# Side-chain edits to a minibinder against an ORC1/DEAH AAA+ ATPase domain-containing protein

The target was an ORC1/DEAH AAA+ ATPase domain-containing protein from Haloferacales.

Target sequence: MTMQAYHTVVTGDSGGGKTTLLREMQAEFPGLSIWVNFTNTDGITGRDLDDAATVRSVGEARASDATRLNWVTDSPLETARQARTVAHEYHEATGFPTQVIFDEAQNVLPDGEVESDNPVKRMLHEDRDKGLKVVIATQDPSDLDYTPIKQCKFWVWVGEWAVFHDGFLRYFSIPRDDLPTEPYQYVVFDKRMNVLHRAETQEAYA

Starting binder sequence: NNMVRKGIRASQELIETGNIDAEQFVKSSRKIAENLGPKDKEEFIEVLKKSEEIFKKDHPEQAKEIREILEEVKS

Structure prediction before any mutation:
Amino acid sequence: MTMQAYHTVVTGDSGGGKTTLLREMQAEFPGLSIWVNFTNTDGITGRDLDDAATVRSVGEARASDATRLNWVTDSPLETARQARTVAHEYHEATGFPTQVIFDEAQNVLPDGEVESDNPVKRMLHEDRDKGLKVVIATQDPSDLDYTPIKQCKFWVWVGEWAVFHDGFLRYFSIPRDDLPTEPYQYVVFDKRMNVLHRAETQEAYA
Amino acid sequence: NNMVRKGIRASQELIETGNIDAEQFVKSSRKIAENLGPKDKEEFIEVLKKSEEIFKKDHPEQAKEIREILEEVKS
Repeated sequence: MTMQAYHTVVTGDSGGGKTTLLREMQAEFPGLSIWVNFTNTDGITGRDLDDAATVRSVGEARASDATRLNWVTDSPLETARQARTVAHEYHEATGFPTQVIFDEAQNVLPDGEVESDNPVKRMLHEDRDKGLKVVIATQDPSDLDYTPIKQCKFWVWVGEWAVFHDGFLRYFSIPRDDLPTEPYQYVVFDKRMNVLHRAETQEAYA
Repeated sequence: NNMVRKGIRASQELIETGNIDAEQFVKSSRKIAENLGPKDKEEFIEVLKKSEEIFKKDHPEQAKEIREILEEVKS
């Protein structure tokens, strides 16, 4: 089994290689991969994803021939809803799996309250049987509602951590000795916090 | 329908990289064939020919299934 087959949480501090790993995951995904790329009103923080086609609407996403999409948006929840529809359409037409990536996932799954009709919550709870794999990523997992995180089979920690959120580490019993010690190293944990895999991100995606 | 075209592109990429799940590839090829329009037919036939050749040695059952799909698409 690979991370590509299941919903995954990716945690990593700024500059530690989280974005590099996410780019690698998108590039290597064996199907349609959609990155929901949130930007603020000033246009700052969108990532330039060199090997993905940039789209800005559901019409553009449907029309593109590309298998890797960079969907730039200032409306991440509505875009998540539209990406879910496109992913379902693709899977129905082709049988291939789909991946939807949310970096800065607190923008779609904030801590506290997530509505039952939240599209990302729906993807995590309902869409594995429809071939959809969600990747949710954050610098600080305490910023996310834990309930949807429980739907993820794998938890990936990227880069070294000088300080982790103590409550989160205690809650999941994550052994600090297993966490990466260098930037661009990552560790994959299962739900029981067993180490499944250790690797480094590929430099081509940096 | 651009979704089928995306699927053909994904199939081409998988062939070129050599990192192929043969069972998934056959499953997707059957689905694409079911939804195939006349404009994409020639391109998809070429994908099927290449994948059969790649699968013959290590995945003979899947190569046989690809041959069956190819004959259905040609007819």

All structures and outcomes described here were computed, and none rests on a binding measurement.

## 1. Glutamate 13 to arginine

Changing the binder's glutamate 13 to arginine appeared beneficial to predicted binding. In the first helix, Glu13 had hydrogen-bonded to the target's Thr67 and formed a salt bridge with its Arg68. Arg13 instead lay against Arg68, despite their like charges, and hydrogen-bonded to the target's Phe29 backbone. These contacts apparently outweighed the lost charge pair, and the mutant became the working design.

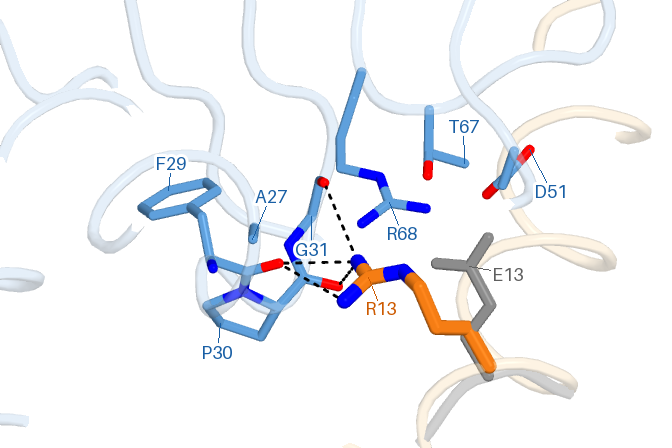
Glutamate 13 to arginine near the target's Phe29, Thr67 and Arg68, with the old side chain gray, the new one orange and target residues blue. Dashes in these pictures mark polar contacts in a single prediction; some don't hold up in repeat predictions, and the text doesn't count them.

## 2. Isoleucine 32 to tryptophan

With isoleucine 32 changed to tryptophan, the binder was predicted to perform far worse than the working design. Ile32, in the second helix, had rested on the target's Thr94. Tryptophan also reached Phe96 and hydrogen-bonded to the Ala93 backbone, but the binder's Gln24 lost its bond to the target's Gly95, and Ser28 lost its hold on Phe96. The bulky ring probably displaced its neighbours, and isoleucine was retained.

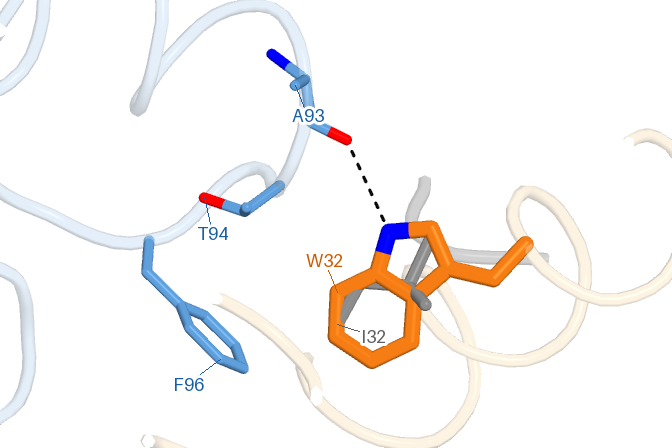
Isoleucine 32 to tryptophan beside the target's Ala93, Thr94 and Phe96.

## 3. Lysine 31 to alanine

After the edit of lysine 31 to alanine, the modelled grip on the target was about as tight as before. This second-helix lysine had touched the target's Thr94 and Gly95, whereas alanine reached only Thr94. The binder's Asn2 also lost its hydrogen bond to the target's Ala63. The long, charged side chain seemed dispensable, but removing it brought no gain, so Lys31 stayed.

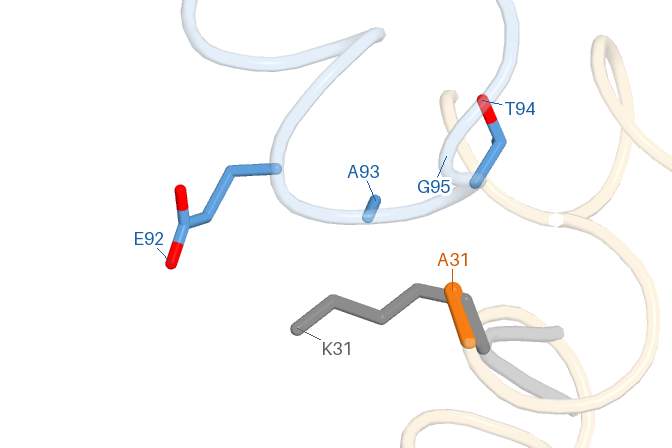
Lysine 31 to alanine beside the target's Thr94 and Gly95.

## 4. Methionine 3 to arginine, lysine 6 to tyrosine and lysine 31 to histidine

For methionine 3 to arginine, lysine 6 to tyrosine and lysine 31 to histidine together, the forecast was much worse binding. The mutant could not be placed reliably on the target, so its contacts were unknown. Met3 had nestled against the target's Arg62, Glu89 and Tyr90. Lys6 had lain along Leu32, Asp65 and Tyr90 while hydrogen-bonding to the backbone of Ala61 and Ser64. Disturbing these first-helix anchors was a plausible cause, although no single edit could be blamed. All three were discarded.

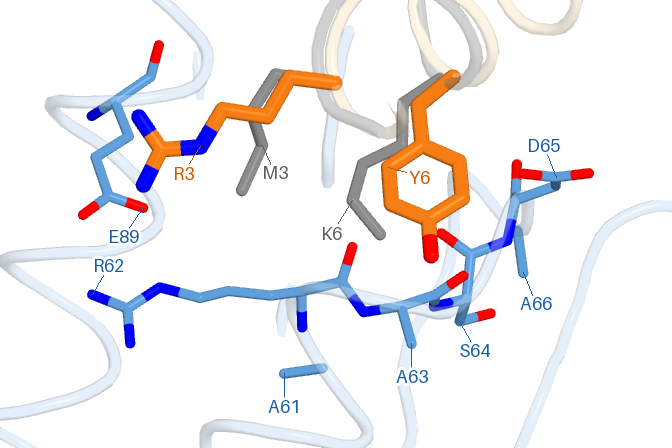
Lysine 6 to tyrosine and methionine 3 to arginine, laid onto the earlier design's pose, near the target's Ala61 to Ala66 and Glu89.

## 5. Arginine 9 to methionine

Taken alone, arginine 9 to methionine was expected to leave binding about as tight as in the working design. Arg9, in the first helix, only grazed the target's Asp51, Asp65 and Thr67, and methionine merely brushed the latter two. So peripheral a position apparently had little use for either charge or hydrophobicity. Arginine was kept.

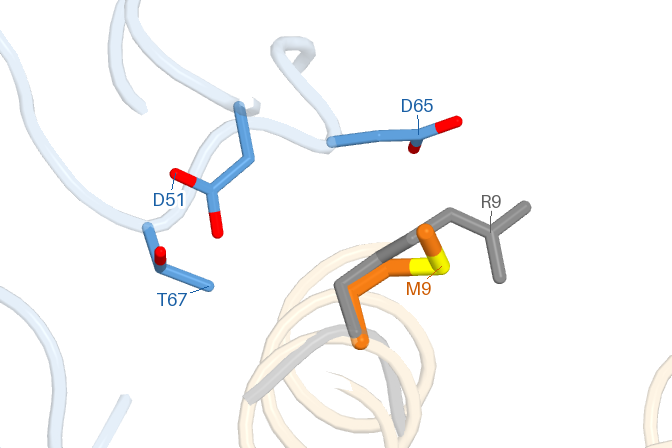
Arginine 9 to methionine near the target's Asp51, Asp65 and Thr67.

## 6. Serine 11 to threonine, arginine 13 to glutamine and leucine 14 to methionine

Serine 11 to threonine, arginine 13 to glutamine and leucine 14 to methionine appeared jointly detrimental to predicted binding. The binder's Thr11 met the target's Phe96 more fully than serine had, and its Gln24 gained contact with the same ring. However, Gln13 exchanged the contacts with the target's Phe29 and Arg68 for a hydrogen bond to Thr67, while Met14 kept Phe96 but lost Pro30. These losses may have outweighed the gains, though the edits could not be separated. None was carried forward.

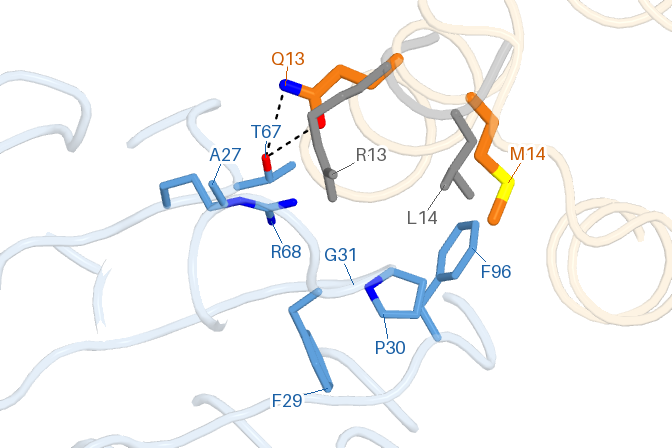
Arginine 13 to glutamine and leucine 14 to methionine among the target's Phe29, Pro30, Thr67, Arg68 and Phe96.

## 7. Arginine 5 to leucine

The arginine 5 to leucine mutant performed better than the working design in the predictions. Leucine, in the first helix, still leaned on the target's Asp65 but gave up the salt bridge, which the binder's Arg9 took over. The binder's Asn2 gained a backbone-to-backbone hydrogen bond with the target's Arg62, and Met3 reached the target's Val86. A compact residue that favours helices may have let the start of the chain sit more closely. This mutant became the working design.

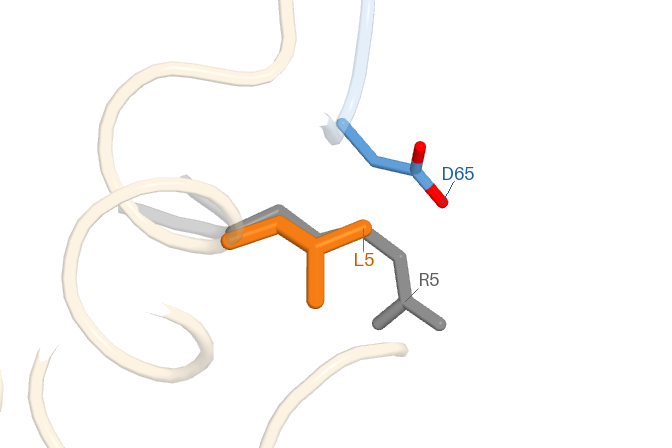
Arginine 5 to leucine beside the target's Asp65.

## 8. Arginine 13 to methionine

Arginine 13 to methionine left the computed grip essentially no tighter or looser. In the working design, Arg13 now hydrogen-bonded to the backbone of the target's Ala27. Methionine lost that bond but stayed against Arg68 without the charge repulsion, and the binder's Ala10 gained contact with the target's Gly31. The tie suggested that a long side chain lying along Arg68 mattered more than its charge. The working design kept Arg13.

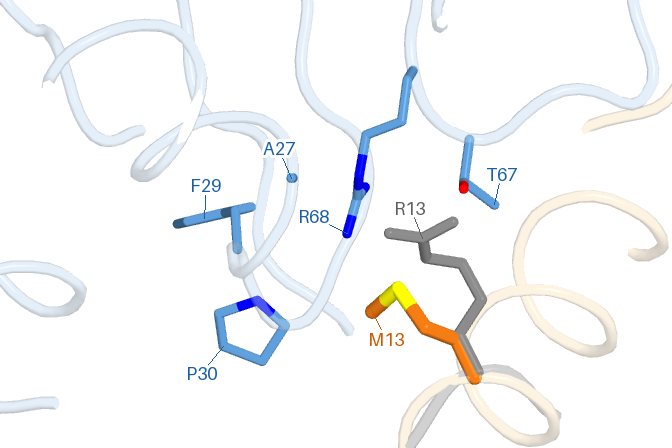
Arginine 13 to methionine near the target's Ala27 and Arg68.

## 9. Asparagine 35 to tyrosine

For asparagine 35 to tyrosine, the prediction was far weaker binding. Asn35, in the second helix, had hydrogen-bonded to the backbone of the target's Ala93, whereas tyrosine only pressed against that residue. The binder's Lys31 also traded its packing against the target's Glu92 and Gly95 for a bond to the Glu92 backbone. A small amide probably suited this end of the target helix better than a large ring, and Asn35 remained.

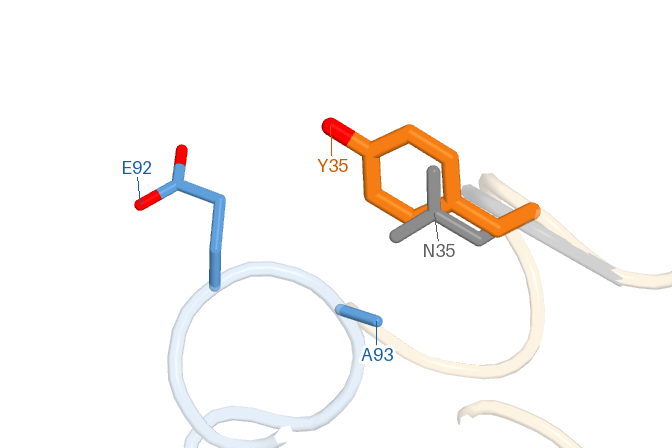
Asparagine 35 to tyrosine beside the target's Glu92 and Ala93.

## 10. Asparagine 2 to glutamate

On its own, asparagine 2 to glutamate was expected to bind much less tightly than the working design. Asn2, in the binder's opening loop, had hydrogen-bonded to the backbone of the target's Arg62 and Ala63. Glutamate touched both residues but bonded to neither, and the binder's Met3 lost the target's Val86. Unlike an amide, a carboxylate cannot donate a hydrogen bond, which may have helped unseat this segment. The edit was dropped.

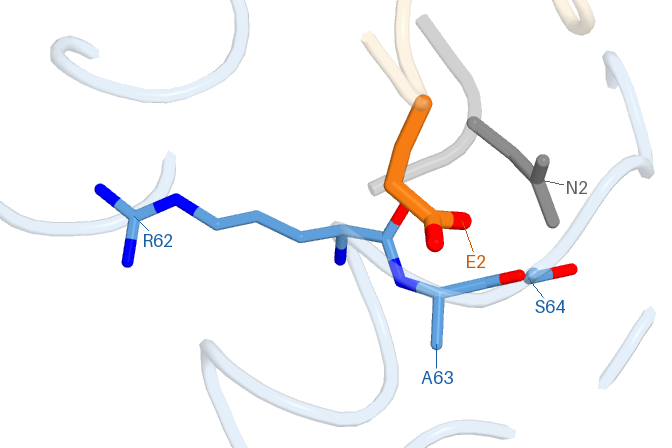
Asparagine 2 to glutamate beside the target's Arg62 and Ala63.

## 11. Asparagine 1 to aspartate

Asparagine 1 to aspartate appeared inconsequential for predicted binding. The binder's first residue had only skimmed the target's Arg62 and Glu89. Aspartate brought a like charge close to Glu89, but a loose chain end could presumably tolerate this. Asn1 was retained.

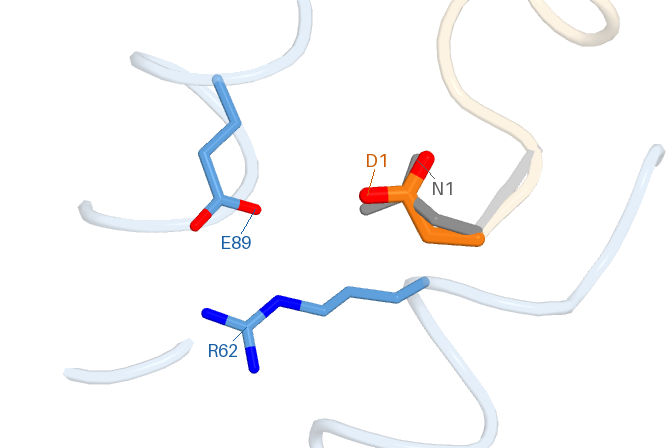
Asparagine 1 to aspartate near the target's Arg62 and Glu89.

## 12. Isoleucine 32 to asparagine

The isoleucine 32 to asparagine mutant was computed to fare far worse than the working design. No dependable bound arrangement emerged, so nothing could be said of what replaced the contact with the target's Thr94. Considered alongside tryptophan, the result suggested that this position needed a hydrophobic side chain of moderate size, perhaps also to support the binder's own fold. Ile32 stayed.

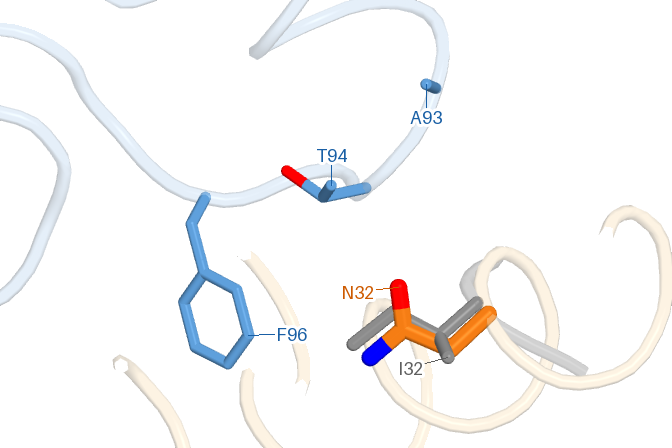
Isoleucine 32 to asparagine near the target's Ala93, Thr94 and Phe96.

## 13. Alanine 10 to threonine, serine 11 to alanine and arginine 13 to methionine

With alanine 10 to threonine, serine 11 to alanine and arginine 13 to methionine, the modelled grip was tighter than before. Thr10 kept alanine's contact with the target's Phe96, reached Gly31 and hydrogen-bonded to Tyr90. Ala11 touched Phe96, as serine did by this stage, and Met13 again lay along Arg68. The binder's Lys31 lost contact with the target's Gly95.

Because Met13 alone had been neutral, the gain probably involved position 10 or 11. Threonine's new hydrogen bond offered an explanation, but no mutant isolated it. All three edits entered the working design.

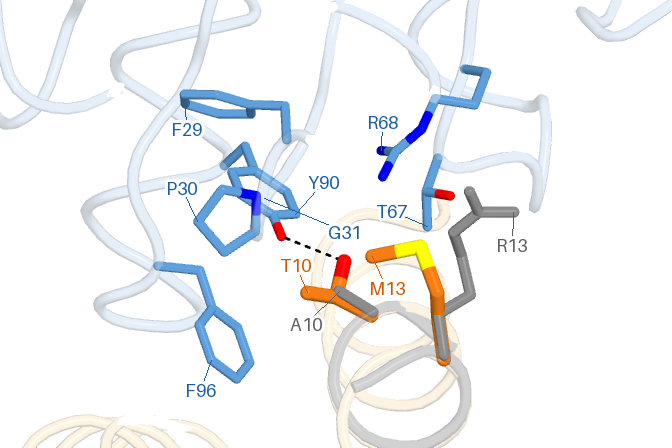
Arginine 13 to methionine and alanine 10 to threonine near the target's Gly31, Arg68, Tyr90 and Phe96.

## 14. Arginine 9 to lysine

For arginine 9 to lysine, the likely outcome was no change in predicted binding. Lysine lost the salt bridge to the target's Asp65 and made only glancing contact with Asp65 and Thr67. The bridge therefore seemed to contribute little, as is common for charge pairs exposed to water. Arg9 was kept.

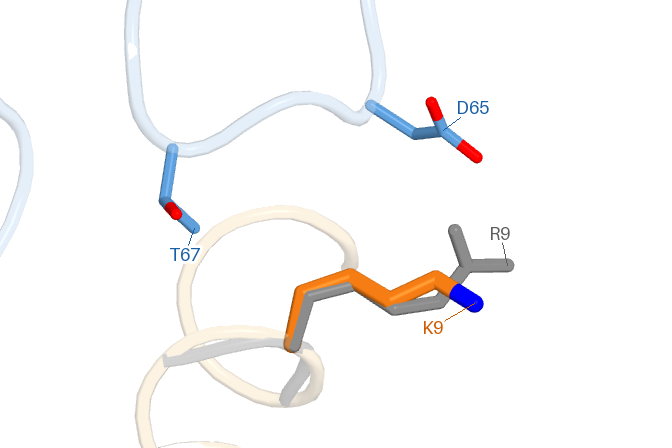
Arginine 9 to lysine near the target's Asp65 and Thr67.

## 15. Lysine 6 to asparagine

Taken alone, lysine 6 to asparagine was predicted to bind less tightly than the working design. Asparagine still touched the target's Asp65 and Tyr90 and found a hydrogen bond to the Ala66 backbone. It lost the contact with Leu32, however, and the bonds to the Ala61 and Ser64 backbone. Lysine's long chain and terminal amine were probably needed to reach these groups, and Lys6 was retained.

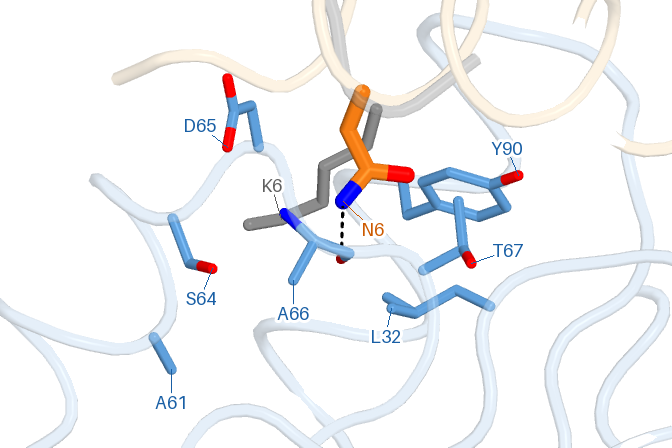
Lysine 6 to asparagine among the target's Leu32, Ala61, Ser64, Asp65, Ala66 and Tyr90.

## The final design and the target's preferences

Mutant 13 was the best design overall, with a confidently modelled interface and far better predicted binding than the start. Its net edits were arginine 5 to leucine, alanine 10 to threonine, serine 11 to alanine and glutamate 13 to methionine.

Final binder sequence: NNMVLKGIRTAQMLIETGNIDAEQFVKSSRKIAENLGPKDKEEFIEVLKKSEEIFKKDHPEQAKEIREILEEVKS

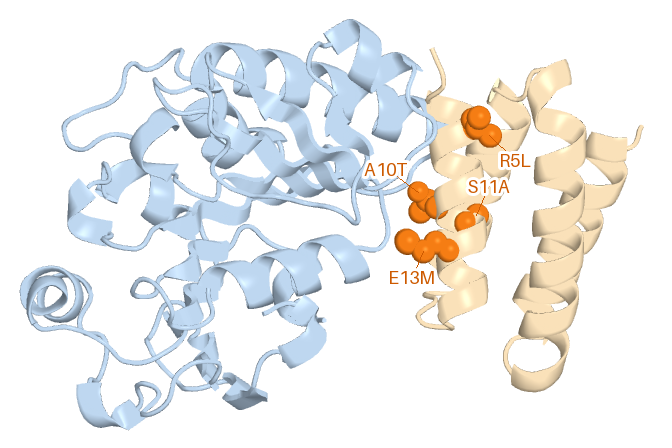
The whole final complex, with the target pale blue, the binder pale orange and side chains that differ from the start shown as orange spheres.

The predictions favoured close packing and hydrogen bonds to the target's backbone over salt bridges. Near the start of the binder, they favoured a neutral amide at position 2 beside the target's Arg62 and Ala63, leucine at 5 against Asp65, and a long lysine at 6 reaching Ala61 and Ser64. The binder's Met3 lay against the target's Val86 and Tyr90, although it was never edited alone.

Further along, the preferred combination placed threonine at 10 by the target's Tyr90, alanine at 11 and leucine at 14 against Phe96, and a long side chain at 13, methionine or arginine, along Arg68. In the second helix, the predictions favoured a medium-sized hydrophobic residue at 32 on the target's Thr94 and a small amide at 35 by Ala93, with the binder's unedited Gln24 and Ser28 bonding to the nearby target backbone.

Binder positions 1, 9 and 31 tolerated the single edits tried. The predictions argued against large aromatic rings at 32 or 35, a polar residue such as asparagine at 32, glutamate at 2 and a shortened side chain at 6.